# Mutating a helical minibinder against an archaeal MoaD/ThiS family protein

A tryptophan in a loop, with a phenylalanine next to it in the chain, was the most distinctive residue of the site. The target was a MoaD/ThiS family protein from Archaea, and the binder was a 76-residue minibinder.

Target sequence: MITVKVRILTGLKNKVGSDEVTLLFDKPVSIRRVLEAICEKFNLRNEDIFWFNILRPDLRIFVNGVDYLILGGLDAIIEQSCEIVLLGVSHGG

Starting binder sequence: NNKKFGVEEWEEILRKNMKEKLEKVLKDSKKIDKLIEKYVKKMEEKMKKVKSQVEFEKVKQEIASEVWELIKELKN

The two are predicted to dock like this:
């Protein structure tokens, strides 16, 4: 059982209405799957999180403080319980 | 390097999404085509230096961020 705690910060907080959500998975999952689960849980459209098949360019993801791009992007696999920070940025990348 | 990382698949996605998004804010199809080709060429140039999947993911995010900002500016 993998527990993924997602902290939702500036930029998405208003759409989600919560600053934290906890997801449970019975096997390793991709970061993409975690984001899809968030969309399902909060009835978000794909365009709220994704642009094409990548993360919306004004959003950032950190897994236990590590930039998801360093981990290999959205297809990187989460194999253990972790904390994910999802936040929006206005400019600057 | 392109086939190893799926660059062709990404380029197809980039072209399609840019066309869909730009058609909503621009009416000049030649300008749209020029913009699409500009960013595709930029992607291809950046890909010449890419040696890892991490570097490829960063290039995709860089190009997407630039297109995202372009589209935001055109909507204003």

Every structure and every effect on binding was computed rather than measured, with outcomes judged by how a structure prediction model rated the interface.

The starting binder met the target with two helices. On helix 1, I13, L14 and N17 gathered around target F52, while W10 touched target I54 and K21 touched target W51. On helix 3, A64, V67, W68 and I71 also lay against target W51. Earlier in that helix, V54, E57 and Q61 met the target stretch from Y68 to G73. Each trial was made on the best design so far, called the baseline, and compared with it.

## 1. V54T

The mutation V54T left the ranking about where it was. On binder helix 3, valine had rested against target I70, whereas the similarly sized threonine formed a hydrogen bond to that residue's backbone. Trading a nonpolar contact for a polar one appeared to be an even exchange, and the baseline was kept.

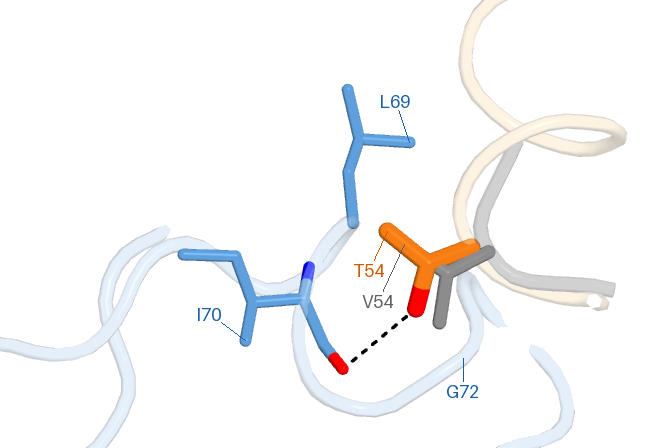
Binder mutation V54T, with the old side chain in gray, the new one in orange, and target L69, I70 and G72 in blue. Each close-up shows one of several predicted models, with close polar atoms joined by dashes; some don't hold up in repeat predictions, and the text doesn't count them.

## 2. I13M, E57D, K72E

The combination of I13M, E57D and K72E ranked worse. In the baseline, binder I13 had touched target F52, binder E57 had lain against target G72 and G73, and binder K72 had grazed target H91. The mutant could not be placed on the target with confidence, so its contacts offered no explanation. It was discarded.

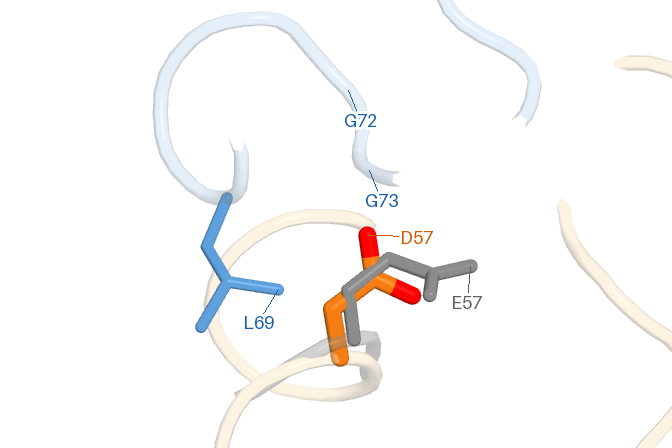
Binder mutation E57D, shown with target L69, G72 and G73.

## 3. A64K

With A64K alone, the design was far inferior by the score. The small alanine on binder helix 3 had sat against target W51 and I54, and the lysine variant had no reliable modelled arrangement. A long, charged side chain probably fitted poorly into this close, hydrophobic spot. Alanine stayed in the baseline.

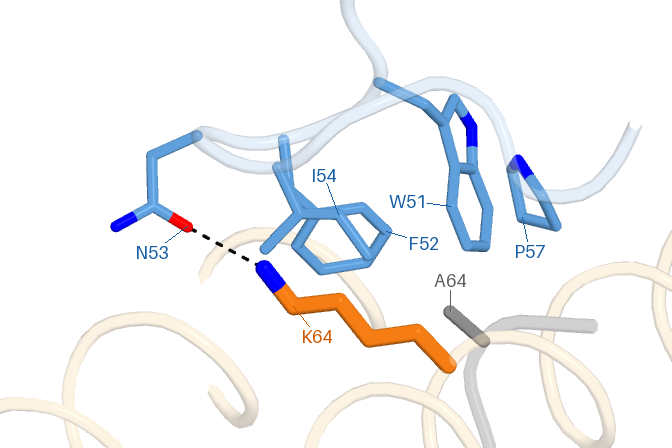
Binder mutation A64K, shown with target W51, F52, N53, I54 and P57.

## 4. K21Q, E57M, K60R

Together, K21Q, E57M and K60R made the modelled interface deteriorate. Binder K21 had leaned on target W51, binder E57 had met target G72 and G73, and binder K60 had only brushed target I54. The prediction did not settle on a trustworthy complex, and the three mutations could not be told apart. None was kept.

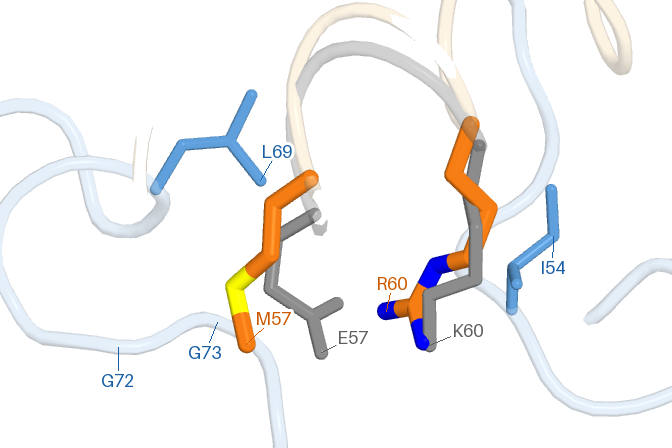
Binder mutations E57M and K60R, shown with target I54, L69, G72 and G73.

## 5. E23S

The mutation E23S ranked far better and became the baseline. Neither glutamate nor serine at this helix 1 position made a lasting contact with the target. The gains appeared elsewhere: binder W10 formed a hydrogen bond to the backbone of target F52, and binder K60 and Q61 both settled against target I54. The effect was presumably indirect, perhaps a shift in how the helices sat, but the contacts did not reveal its cause.

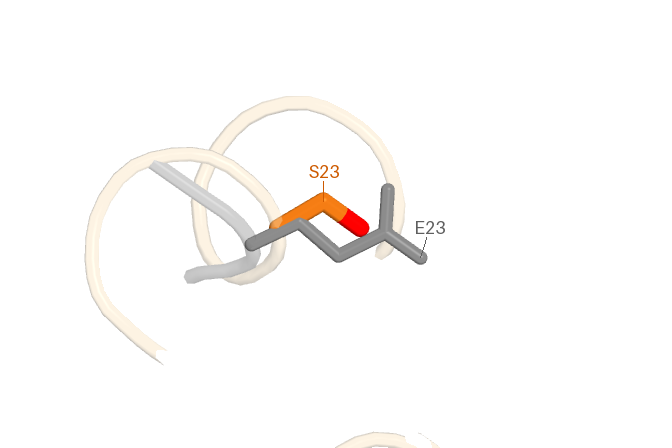
Binder mutation E23S, with no target residue near enough to be drawn.

## 6. E57L, K58A, K60R

The design carrying E57L, K58A and K60R was expected to be a much weaker binder and was dropped. On helix 3, leucine at 57 touched target L69 and G72 in place of G73. Alanine at 58 gave up the lysine's contact with target L69, and arginine at 60 scarcely reached target I54.

Binder helix 1 loosened too, losing the W10 hydrogen bond, the M18 contact with target F52 and the K21 contact with target W51. This suggested a disturbance across the whole binding face.

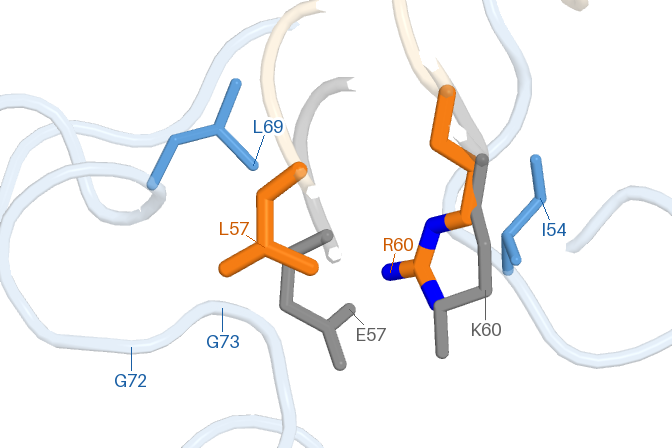
Binder mutations E57L and K60R, shown with target I54, L69, G72 and G73.

## 7. V54L, E57A, Q61M

With V54L, E57A and Q61M, the modelled interface deteriorated sharply. Binder Q61 had made hydrogen bonds to target Y68 and the backbone of target L55. Methionine lay against target I54 and P57 but made neither bond, having no side-chain donor. Leucine at binder position 54 moved from target I70 to L69, which alanine at binder position 57 only skimmed.

Binder W10 switched its hydrogen bond from target F52 to N53, and binder A64 gained contacts with target F52 and I54. The missing glutamine bonds were a plausible cost, though not an isolated one. The baseline stood.

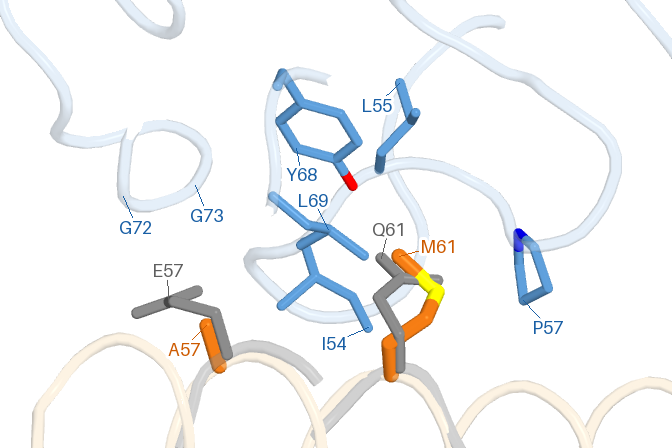
Binder mutations Q61M and E57A, shown with target I54, L55, P57, Y68, L69 and G73.

## 8. I13R, N17L, Q53I

The set I13R, N17L and Q53I ranked far worse and was not retained. On binder helix 1, I13 had nestled against target F52 and N53, which arginine hardly touched. Leucine at 17 reached target W51 as well as F52, while isoleucine at binder position 53 lost a marginal contact with target G72.

The binder's W10 hydrogen bond and its M18 and K21 contacts disappeared again. The leucine's wider reach apparently could not offset a poorer overall fit against the aromatic pair.

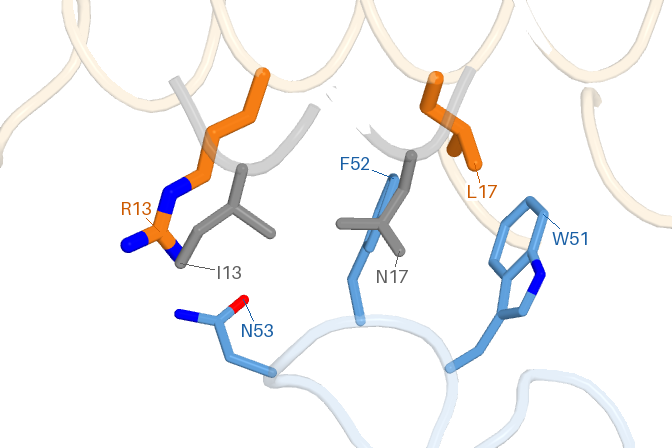
Binder mutations I13R and N17L, shown with target W51, F52 and N53.

## 9. Q53M, K72D

The pair Q53M and K72D was far inferior by the score. Near opposite ends of binder helix 3, Q53 had grazed target G72 and K72 had formed a hydrogen bond to target H91. Neither replacement held a steady contact, and aspartate may have been too short to reach the histidine. The binder also lost its W10 hydrogen bond, its K21 contact with target W51 and its Q61 contact with target I54. Both mutations were set aside.

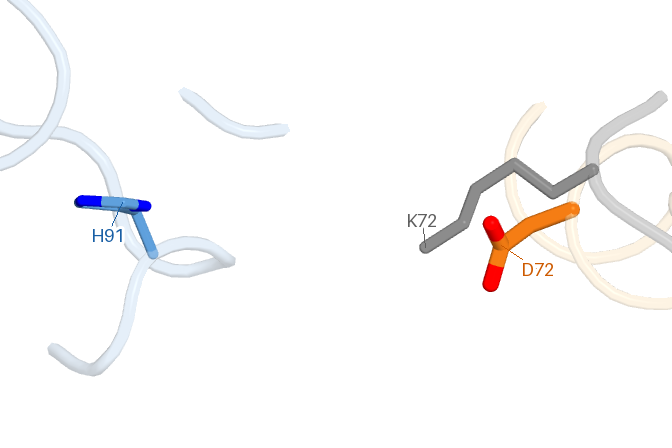
Binder mutation K72D, shown with target H91.

## 10. K58E, K60Q

Introducing K58E and K60Q gave a design expected to be a much weaker binder. Glutamine at 60 still touched target I54, but glutamate at 58 lost the contact with target L69, as did binder Q61. A lysine's hydrocarbon stem can cover a leucine, so the loss of that cover may have mattered. The removal of two positive charges from helix 3 was another possible cause. The baseline kept both lysines.

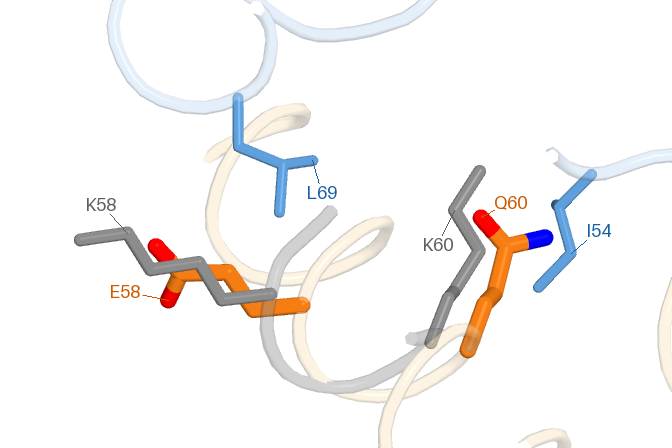
Binder mutations K60Q and K58E, shown with target I54 and L69.

## 11. E69L

On its own, E69L ranked worse. The glutamate on binder helix 3 had made a hydrogen bond to target H91, whereas leucine found no stable partner on the target. A polar side chain therefore seemed better suited to the histidine, and the glutamate remained.

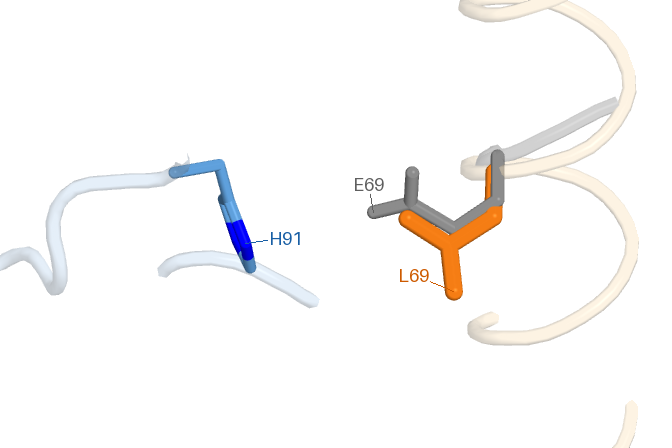
Binder mutation E69L, shown with target H91.

## 12. A64V, I71Y

With A64V and I71Y, the modelled interface improved, and both entered the baseline. Binder A64 had by this stage touched only target W51, while valine reached W51, F52 and I54. Tyrosine at binder position 71 lay against target W51, as isoleucine had.

Valine's two extra methyl groups plausibly filled hydrophobic space without lysine's length or charge, although the tyrosine ring may also have contributed. The binder lost its W10 hydrogen bond, its I13 contact with target F52 and its K60 contact with target I54, so none of these appeared indispensable.

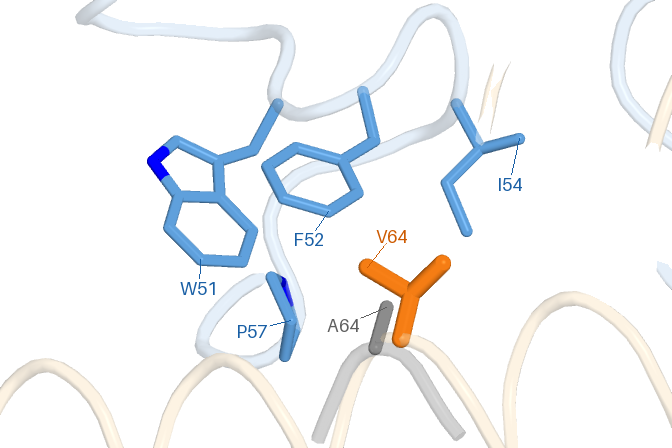
Binder mutation A64V, shown with target W51, F52, I54 and P57.

## 13. E8K, K21W, Q61R

The design with E8K, K21W and Q61R was superior by the score, and all three were carried forward. Binder position 8 had no persistent target contact before or after. Tryptophan at 21 kept the lysine's contacts with target W51 and F52, now offering them an aromatic ring.

Arginine at 61 preserved the glutamine's hydrogen bonds to target Y68 and the L55 backbone, along with its contact with target L69. It added bonds to the backbones of target P57 and L59 and lay against target I54 and P57. Arginine's several donors suit backbone carbonyls, which may have outweighed the nearby positive charge of target R60. Its share of the gain was not isolated.

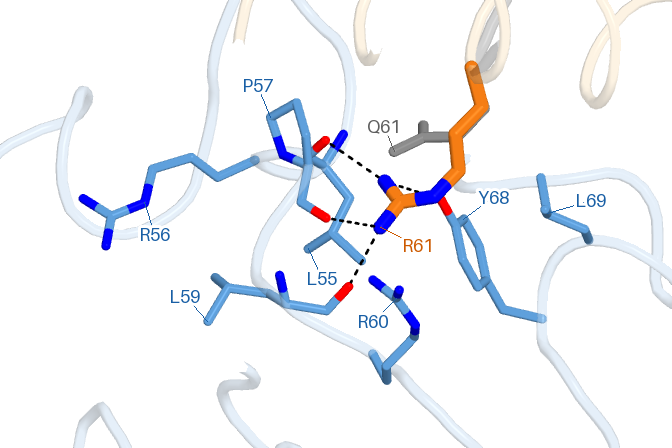
Binder mutation Q61R, shown with target L55, P57, L59, R60, Y68 and L69.

## 14. N17Q

The mutation N17Q was about level with the baseline by the score. Both amide side chains on binder helix 1 rested against target F52, so the extra methylene seemed to be tolerated without adding anything. Asparagine was kept.

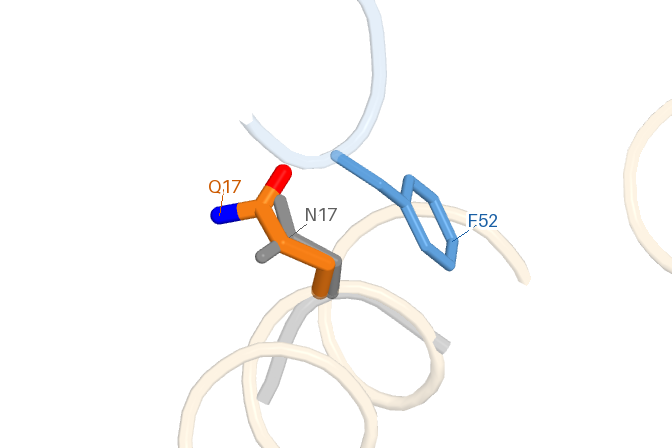
Binder mutation N17Q, shown with target F52.

## 15. N17Q, V64G

Combining N17Q with V64G produced a design that ranked far worse. Glutamine at 17 again touched target F52. Glycine at 64 made a backbone hydrogen bond to target W51 but lost valine's packing against W51, F52 and I54. Binder R61 also let go of target I54, and binder W68 of target D58. New contacts from binder I13 to target N53 and binder S65 to target P57 did not compensate.

Since N17Q alone had been neutral, V64G was the likely cause. Glycine probably left a hydrophobic gap and may have destabilized helix 3. The baseline was unchanged.

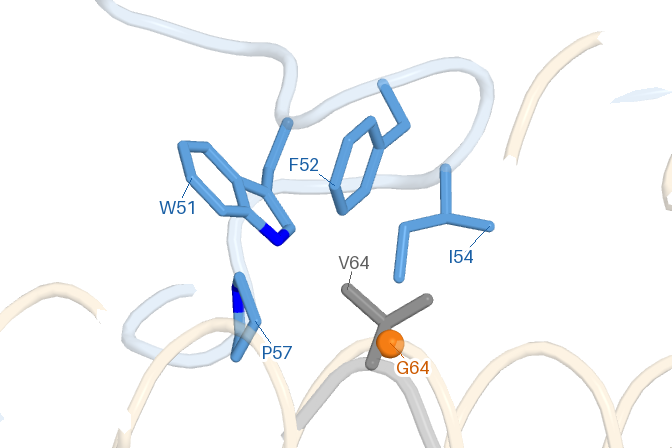
Binder mutation V64G, shown with target W51, F52, I54 and P57.

## 16. W68F

With W68F, the design ranked about the same. Phenylalanine on binder helix 3 covered target W51, R56, P57 and D58, just as tryptophan had, suggesting that the smaller aromatic ring was sufficient. The baseline retained tryptophan.

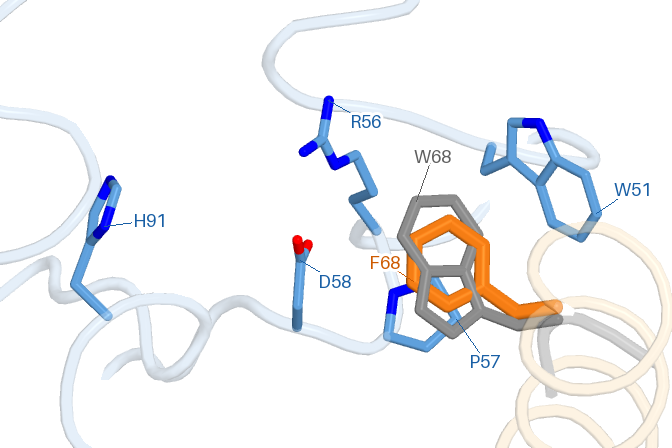
Binder mutation W68F, shown with target W51, R56, P57, D58 and H91.

## The final design

The best design was the one from trial 13, which carried E8K, K21W, E23S, Q61R, A64V and I71Y. It ranked far better than the start, and its interface was predicted with confidence.

Final binder sequence: NNKKFGVKEWEEILRKNMKEWLSKVLKDSKKIDKLIEKYVKKMEEKMKKVKSQVEFEKVKREIVSEVWELYKELKN

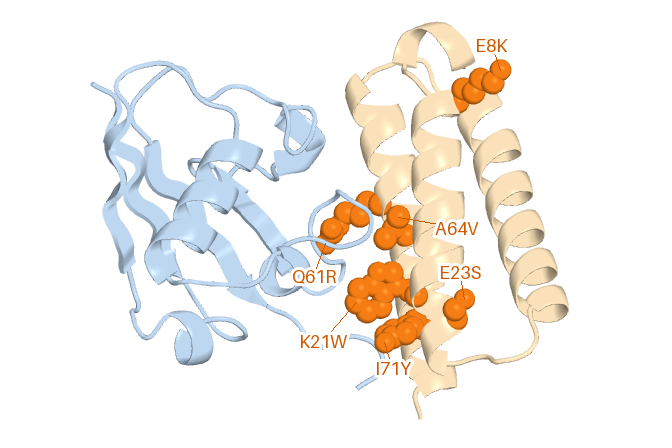
The whole final complex, with the target in pale blue, the binder in pale orange and the side chains that differ from the start as orange spheres.

## What this target wants from a binder

The predictions favored hydrophobic and aromatic cover for target W51, F52 and I54. Binder W10, L14, M18 and W21 supplied it from helix 1, alongside an amide at 17, and V64, V67, W68 and Y71 supplied it from helix 3. Position 64 suited a compact hydrophobic side chain, and either tryptophan or phenylalanine served at 68.

Beside that patch, the predictions favored a hydrogen-bond donor at binder position 61, reaching target Y68 and the backbone around target L55. The best design had arginine there. At the edge, glutamate was preferred to leucine at binder position 69, facing target H91, while binder position 54 accepted valine or threonine. Serine was strongly favored over glutamate at binder position 23 despite making no steady target contact.

The clearest choices to avoid in the binder were lysine or glycine at 64 and leucine at 69. Every combination that replaced binder I13, Q53, E57, K58, K60 or K72 also ranked worse, so the predictions favored leaving those residues in place, although none of them was tested alone.